Scientist: The target is a maleylpyruvate isomerase N-terminal domain-containing protein from Actinomycetes: MMIFGPAIDTRPLFPRERRALLDLLGSLDPRDWARPTVCPGWNVHDVVGHVLNDYLRRLSGSRDGHGGAIFVGDETLPAYLARTNEEFVRAIRQCSPQVMIELLAHLGPKLDAL

The starting antibody Fv, numbered sequentially along each chain, is: VH: QVQLQESGPGLVKPSETLSLTCTVSGGSISSDGLDWGWIRQPPGKGLEWIGSIHYGGGADYNPSLKSRVTISVDTSKNQFSLKMNSMTAADTAVYYCAREEYIVIISVSSHSWMDFDYWGQGTLVTVSS VL: QSALTQPPSVSGAPGQRVAISCTGSSAKSGGPLVVHWYQQLPRTAPKLLIYGNFKRASGVPDRFSGSQSGTSASLVITGLQPEDEADYFCQSYDYRTKISVFGTGTKVTVL

Predicted starting complex, target first:
């Protein structure tokens, strides 16, 4: 069986789409957070962590003007994003699903105001 | 290639307990993206989902059967099992085990689904005095 | 409700198009209806045919396709062939309740 789906969309979700995401996440059992996704190497927990990272970057960077992580060497923008995304996903693995859901719900309306 | 095979008695007396085992070969039952299910089909009739289990032991059941069904898993034998109490003539059916692919999609249209992508051959269970 | 209703039978001549509907209650919490389709040839186990409303399982010919609109999904067979004579079942899963439901089944007869 081939599993497919669109690439993960990192753009901010509209309130209706965020509501669907939060409803889905709230329905998941602990076992579901370890399930694989269409993103190779990232389980559900990792993908949700990536969505949270996008929220943080947009608020911190676009709203607050804070500089992000430093480019290293001669890395291209795609390489920079791949590296920093993976770093955050690995770091956020220590964070519980409940806290991530709460942060998404809390920060989401702030993104809507941008 | 993943294969599933049901085993167990083909004849069960009324009021007794049915026990079936599904043996999985060509793949591991211990996979985070997969669930394992039991479906039955009375002769000449449609398909009825009985229940599903994840290898860590979490199970979900058809509400109409839940009071008398237990599904379990034995990861060391790569097997999962169905136990159904209080059998009656209405429980006469072909019993299938199946692999379920559980998909979580996080996107602009977040949702999840479960489909049954590999099936056993089925085993007829007759409930007769 | 969680029931999935299909017509009991449809028929067509070789080469024709037949369509099988699968109608269920809308998901009350918002998600779209996602339906999978199974073909059951006489005296055999069901076989996954279409998943995620539109995707063909491995080895399934192009003449099988799926669609979805509102609370209904459809399986379409074009260029109907004698070997397509079988029972067809839809199935859905409700992630809120964790319940899987099969449709009532449709017998396709090739005239």
């Amino acid at each position: 069986m081939m599993i497919f789906g669109p690439a993960i969309d990192t753009r901010p979700l509209f309130p209706r789409e965020r509501r669907a995401l939060l409803d889905l996440l709230g329905s998941l059992d602990p076992r579901d957070w370890a399930r694989p996704t269409v993103c190779p190497g990232w389980n559900v927990h990792d993908v949700v962590g990536h969505v949270l990272n996008d929220y943080l970057r947009r608020l911190s960077g676009s709203r607050d003007g804070h500089g992000g992580a430093i480019f290293v060497g001669d890395e291209t923008l795609p390489a920079y994003l791949a590296r920093t995304n993976e770093e955050f996903v690995r770091a956020i693995r220590q964070c519980s699903p409940q806290v991530m859901i709460e942060l998404l719900a809390h920060l989401g309306p702030k993104l809507d105001a941008l | 290639q993943v294969q599933l095979q049901e085993s167990g008695p083909g004849l069960v007396k009324p009021s007794e307990t049915l026990s079936l085992t599904c043996t999985v070969s060509g793949g591991s039952i211990s996979s985070d993206g997969l669930d394992w299910g039991w479906i039955r089909q009375p002769p000449g009739k449609g398909l009825e989902w009985i229940g599903s289990i994840h290898y860590g032991g979490g199970a979900d059941y058809n509400p109409s059967l839940k009071s008398r069904v237990t599904i379990s898993v034995d990861t060391s034998k790569n097997q999962f099992s169905l136990k159904m109490n209080s059998m009656t003539a209405a429980d006469t059916a072909v019993y299938y085990c199946a692999r379920e692919e559980y998909i979580v999609i996080i996107s602009v249209s977040s949702h999840s689904w479960m489909d049954f992508d590999y099936w056993g051959q089925g085993t007829l269970v007759t409930v007769s005095s | 409700q969680s029931a999935l209703t299909q017509p009991p039978s449809v028929s067509g001549a070789p080469g024709q198009r037949v369509a099988i509907s699968c109608t269920g209650s809308s998901a009350k919490s918002g998600g779209p209806l996602v339906v999978h389709w199974y073909q059951q040839l006489p005296r055999t186990a069901p076989k996954l045919l279409i998943y995620g409303n539109f995707k063909r399982a491995s080895g399934v010919p192009d003449r099988f396709s799926g669609s979805q609109s509102g609370t209904s999904a459809s399986l379409v067979i074009t260029g109907l062939q004698p070997e397509d004579e079988a029972d067809y079942f839809c199935q859905s899963y409700d992630y809120r309740t964790k319940i899987s439901v099969f449709g009532t089944g449709t017998k396709v007869t090739v005239l």

Colleague: Every structure and binding outcome here comes from computation rather than experiment.

Scientist: What happens with heavy-chain D35R/D115L and light-chain Y95T?

Colleague: Predicted affinity falls sharply. Heavy-chain D35, in CDR-H1, forms a salt bridge with target R35, so arginine would replace attraction with repulsion. Light-chain Y95, in CDR-L3, hydrogen-bonds to target D23 and rests against L24 and S27, a long reach for threonine. Heavy-chain D115 has no consistent contact. The mutant cannot be placed reliably, and no single swap can be blamed.

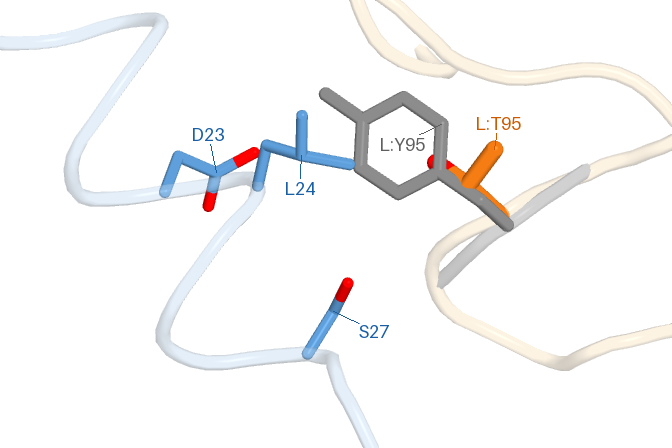
Light-chain Y95T overlaid on the earlier pose near target D23, L24 and S27, with the old side chain gray, the new one orange and target residues blue. Throughout, dashed lines are the polar contacts of just the one model drawn; some don't hold up in repeat predictions, and the text doesn't count them.

Scientist: And heavy-chain L34I/I106K with light-chain S29R?

Colleague: The combination is predicted to be strongly deleterious, and its binding position is uncertain. Heavy-chain L34 and light-chain S29 only graze the target, whereas heavy-chain I106, in CDR-H3, sits against target L21 and V47. A charge on that hydrophobic patch is a plausible culprit, though the swaps are not separated.

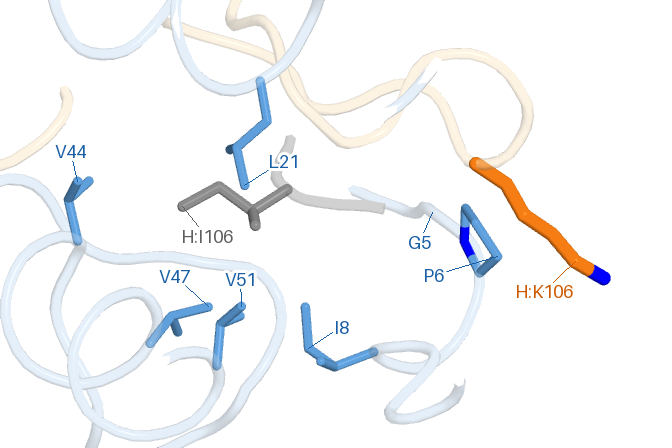
Heavy-chain I106K overlaid on the earlier pose, with target residues including L21, V44, V47 and V51.

Scientist: What about heavy-chain S112P?

Colleague: It is a poorer predicted binder, with no dependable placement. The serine only brushes target L24, so lost contact explains little. Proline restricts the backbone and removes its amide hydrogen, which may distort CDR-H3.

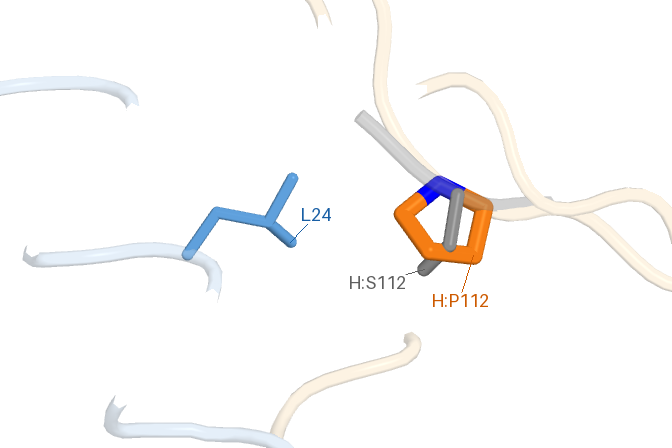
Heavy-chain S112P beside target L24.

Scientist: How does heavy-chain D32F/A59M/D60F fare?

Colleague: Predicted affinity decreases greatly. Heavy-chain D32 makes a backbone hydrogen bond to target R35. In CDR-H2, D60 forms a salt bridge with target R31, which A59 skims. The mutant's position is unresolved, but trading acids for bulky hydrophobic groups probably suits these arginines badly.

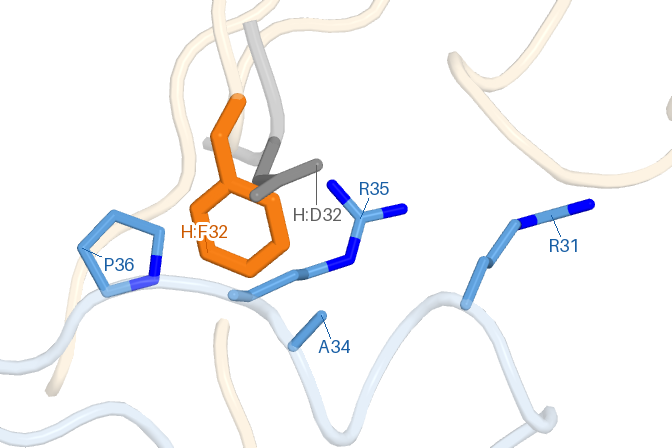
Heavy-chain D32F overlaid on the earlier pose near target R31, A34, R35 and P36.

Scientist: What does heavy-chain S107G do?

Colleague: Predicted affinity rises, making this the best design so far. The serine grazes target L13 and the glycine has no lasting contact, so contacts don't explain the gain. Glycine may let CDR-H3 adopt a more comfortable backbone shape.

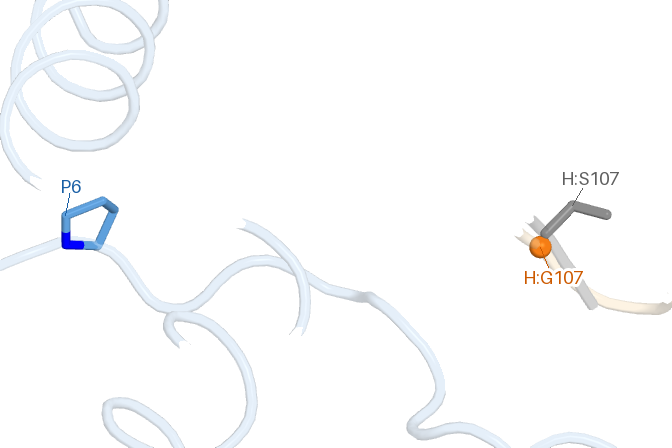
Heavy-chain S107G with target P6.

Scientist: With that carried forward, what about heavy-chain V108P?

Colleague: It is predicted to be neutral and is not kept. Valine lies against target E17, while proline only brushes R11 and E17. Elsewhere, heavy-chain G58 loses its backbone hydrogen bond to target R31. This part of CDR-H3 apparently tolerates a constrained backbone.

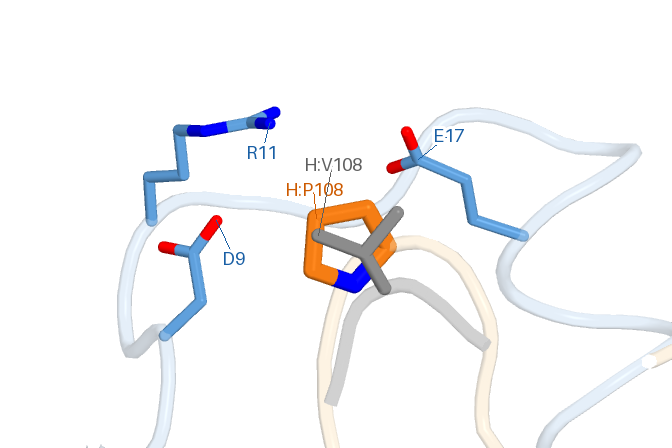
Heavy-chain V108P near target D9, R11 and E17.

Scientist: And heavy-chain I106G?

Colleague: Predicted affinity drops steeply, and no trustworthy arrangement emerges. Glycine removes the side chain that meets target L21 and V47. Since this swap comes alone, it suggests that the isoleucine is a hydrophobic anchor, consistent with the earlier lysine mutant.

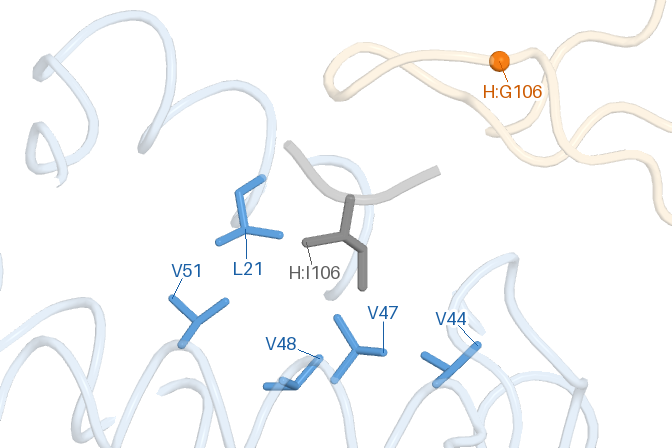
Heavy-chain I106G overlaid on the earlier pose near target L21, V44, V47, V48 and V51.

Scientist: How about heavy-chain V104L?

Colleague: Predicted affinity is essentially unchanged, so valine stays. Leucine keeps this CDR-H3 position's contact with target V44 and also reaches L24. However, heavy-chain D32 loses contact with target A34, and heavy-chain I106 with target V47. The gain and losses may cancel.

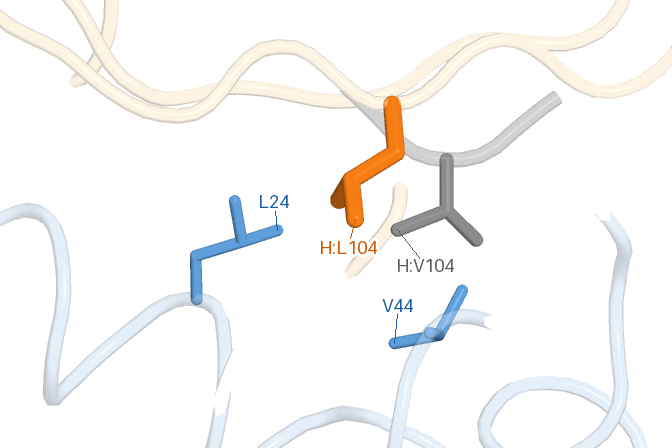
Heavy-chain V104L beside target L24 and V44.

Scientist: What comes of heavy-chain I103E/V104I/V108P?

Colleague: This is a better predicted binder and becomes the best design so far. I104 spans target L24 and V44, where valine meets only V44. E103 grazes target V38, where isoleucine has no regular contact, and P108 rests on target E17 as valine does. Light-chain Y95 loses its hydrogen bond to target D23. Fuller hydrophobic packing may help, but leucine reaches the same residues without benefit and the proline is neutral alone, so the credit belongs to the set.

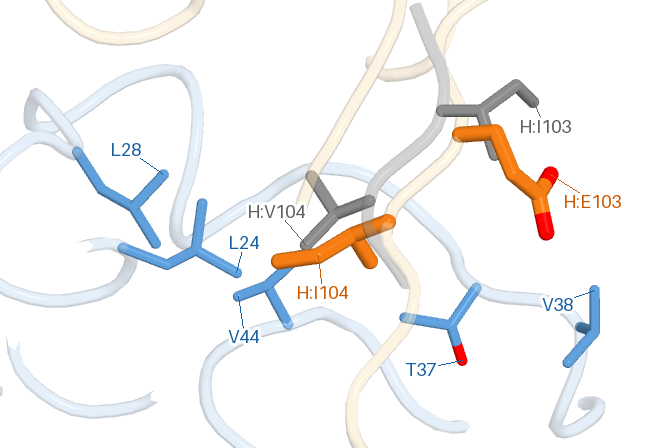
Heavy-chain V104I and I103E near target L24, L28, T37, V38 and V44.

Scientist: From there, what about heavy-chain D32N/P108I with light-chain K98R?

Colleague: Predicted affinity decreases. Heavy-chain N32 merely skims target P36, giving up aspartate's contact with A34 and backbone hydrogen bond to R35. Heavy-chain I108 touches target R11 as well as E17. In CDR-L3, R98 keeps lysine's salt bridge to target D32 and adds one to D29, but sits near the positive R31 and R35. Either the lost contacts or repulsion could outweigh the additions.

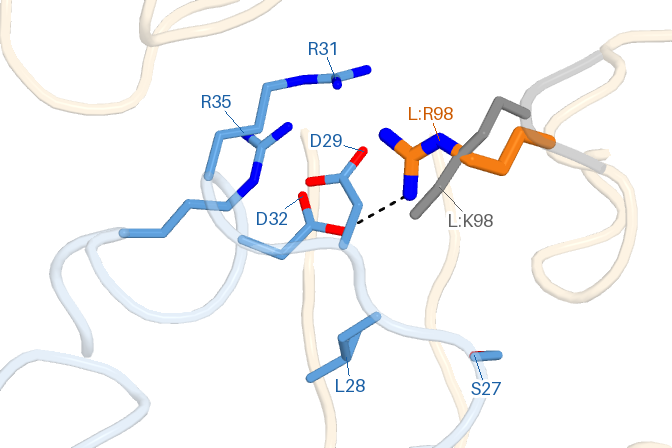
Light-chain K98R among target S27, L28, D29, R31, D32 and R35.

Scientist: What is the result for heavy-chain D35V?

Colleague: The swap is predicted to be severely deleterious, leaving the binding position in doubt. Valine cannot replace aspartate's salt bridge to target R35. Together with the earlier arginine mutant, this suggests a need for negative charge here.

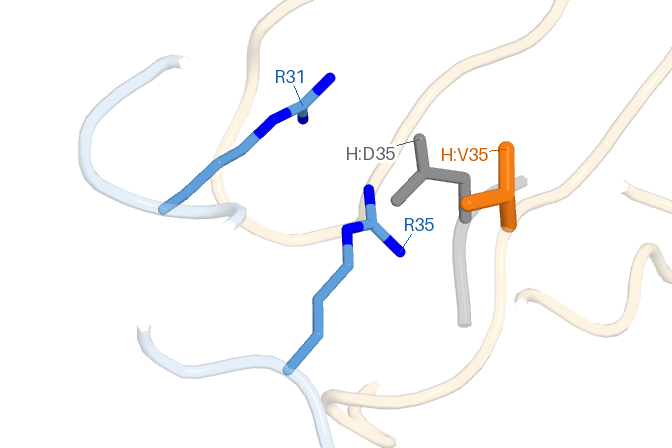
Heavy-chain D35V near target R31 and R35.

Scientist: And heavy-chain G33I?

Colleague: It is a much poorer predicted binder, with no convincing placement. The glycine, in CDR-H1, lightly touches target R35 and P36. A branched side chain may not fit there, or the loop may need glycine's backbone freedom.

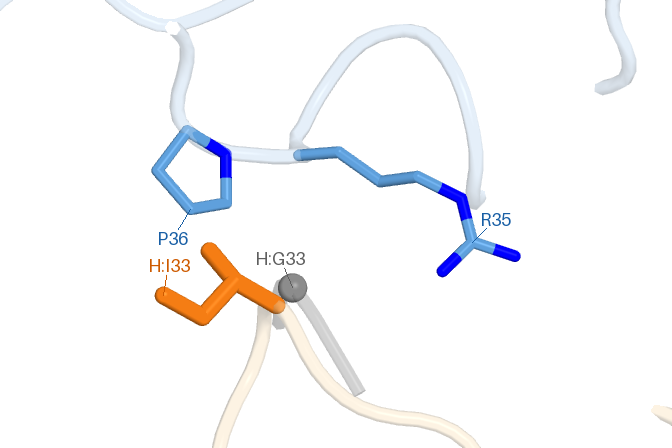
Heavy-chain G33I overlaid on the earlier pose near target R35 and P36.

Scientist: What about heavy-chain G58S?

Colleague: It is predicted to be beneficial and gives the best design so far. Where glycine makes a backbone hydrogen bond to target R31, serine nestles against that arginine. Heavy-chain D35 gains a salt bridge to R31, and light-chain Y95 regains its hydrogen bond to target D23. The small polar side chain may help settle R31 among the heavy-chain acids.

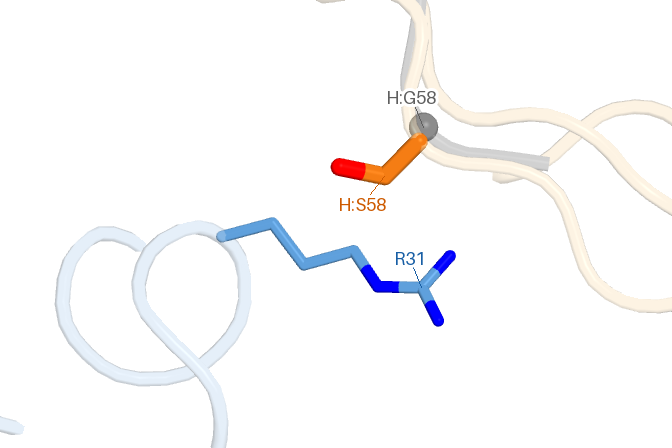
Heavy-chain G58S beside target R31.

Scientist: On that background, how does heavy-chain G33A with light-chain Y95R/K98R do?

Colleague: Predicted affinity falls a long way, despite new contacts. Heavy-chain A33 presses on target P36. Light-chain R95 turns tyrosine's hydrogen bond with target D23 into a salt bridge, stays against L24 and S27, and hydrogen-bonds to S27. Light-chain R98 adds a salt bridge to target D29, but loses the bond to S27's backbone and approaches R35 as well as R31. Target L24 also trades heavy-chain I104 for S110. Crowding or repulsion could be responsible, but the swaps are not separated.

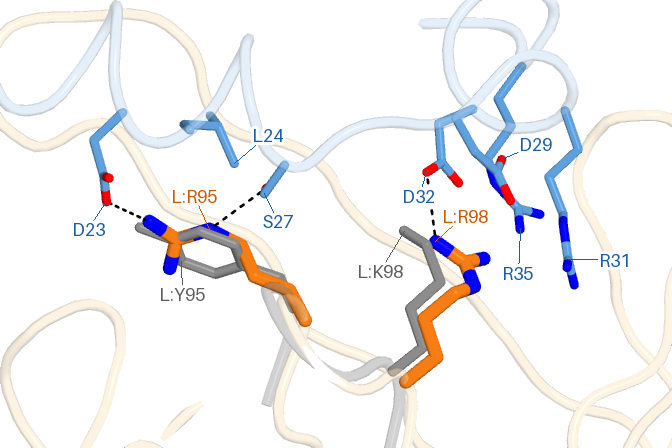
Light-chain K98R and Y95R near target D23, L24, S27, D29, R31, D32 and R35.

Scientist: And heavy-chain S110H?

Colleague: Predicted affinity decreases substantially. Serine, in CDR-H3, touches target L21, while histidine covers A20, L21 and L24. Heavy-chain I104 picks up target L28, but heavy-chain I106 loses L21 and P108 loses E17. The ring seems to displace its neighbors from more valuable contacts.

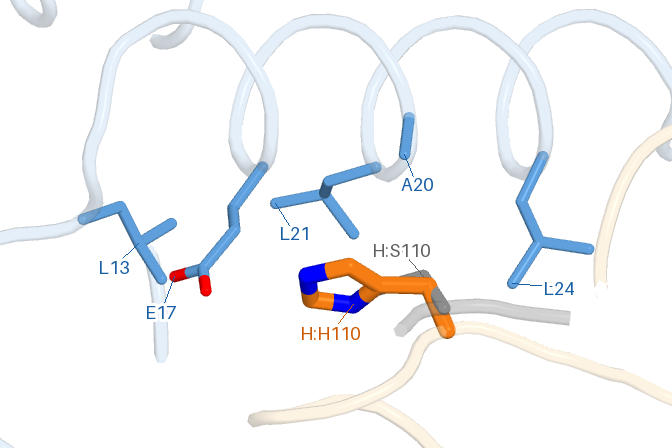
Heavy-chain S110H near target L13, E17, A20, L21 and L24.

Scientist: What happens with light-chain Y95H?

Colleague: Predicted affinity holds about level, and tyrosine is retained. Histidine stays against target L24 but gives up the contact with S27 and the hydrogen bond to D23. Those appear dispensable, at least while a ring covers L24.

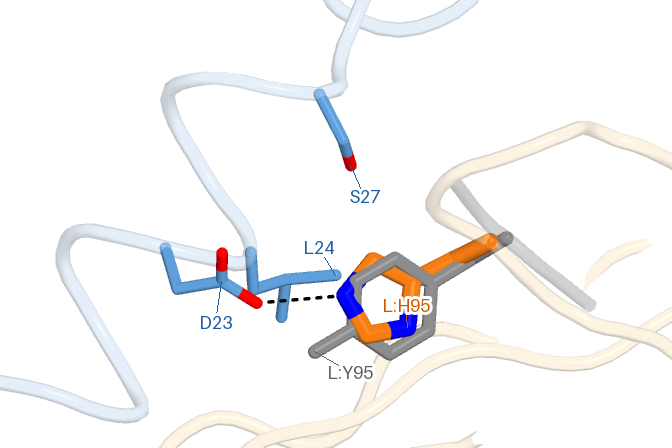
Light-chain Y95H beside target D23, L24 and S27.

Scientist: And light-chain K98R by itself?

Colleague: It is predicted to be deleterious, so lysine stays. Both residues hydrogen-bond to target S27's backbone, pair with D32 and lie near the positive R31, and arginine adds a salt bridge to D29. Yet light-chain Y95 loses its bond to target D23, heavy-chain I104 shifts from target L24 to D32, and heavy-chain S110 picks up L24. The larger group may disturb nearby packing, and may contribute to the losses in both earlier mutants carrying it.

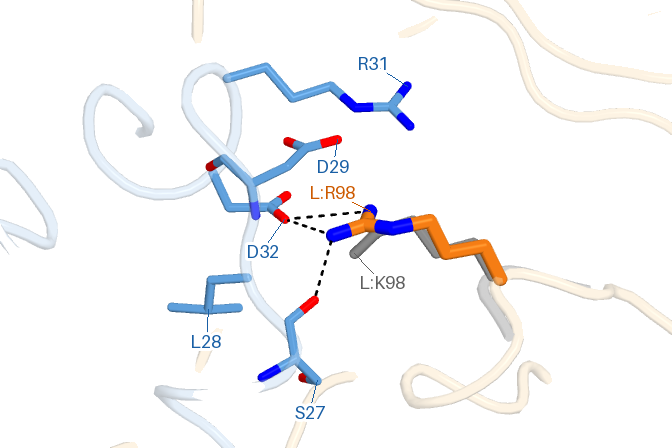
Light-chain K98R near target S27, L28, D29, R31 and D32.

Scientist: Which design is best overall?

Colleague: The one with heavy-chain G58S/I103E/V104I/S107G/V108P and the original light chain. It is a far better predicted binder than the start, with a confidently modelled interface: VH: QVQLQESGPGLVKPSETLSLTCTVSGGSISSDGLDWGWIRQPPGKGLEWIGSIHYGGSADYNPSLKSRVTISVDTSKNQFSLKMNSMTAADTAVYYCAREEYEIIIGPSSHSWMDFDYWGQGTLVTVSS VL: QSALTQPPSVSGAPGQRVAISCTGSSAKSGGPLVVHWYQQLPRTAPKLLIYGNFKRASGVPDRFSGSQSGTSASLVITGLQPEDEADYFCQSYDYRTKISVFGTGTKVTVL

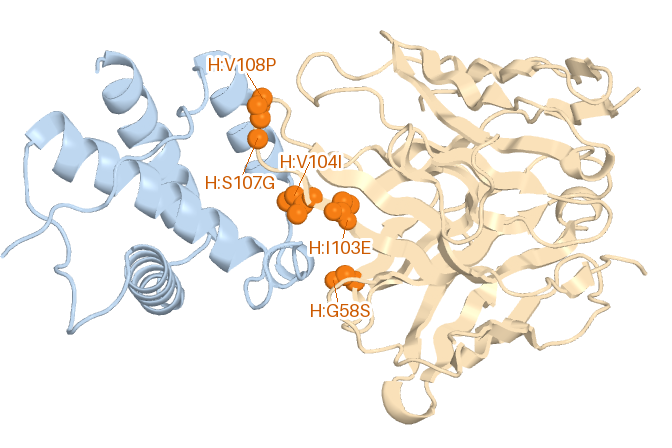
The whole final complex, with the target pale blue, the binder pale orange and side chains that differ from the start as orange spheres.

Scientist: So what does this target want from a binder?

Colleague: The predictions favor acids facing its arginines: heavy-chain D35 pairs with target R31 and R35, and heavy-chain D60 with R31. Heavy-chain S58 and H54 flank target R31, while heavy-chain Y102 and the backbone bond from heavy-chain D32 engage target R35.

They also favor branched hydrophobic side chains in CDR-H3, with I106 on target L21 and I104 on target L24 and V44. That loop does best with glycine at 107 and a small serine at 110, and accepts proline at 108. On the light chain, tyrosine or histidine suits position 95, R96 pairs with target D23, and lysine is preferred at 98, opposite target D32.

The predictions argue against removing heavy-chain D35's charge or I106's side chain, adding bulk at heavy-chain 33 or 110, and placing proline at heavy-chain 112. They also warn against adding a salt bridge or a larger side chain at the expense of the packing around it.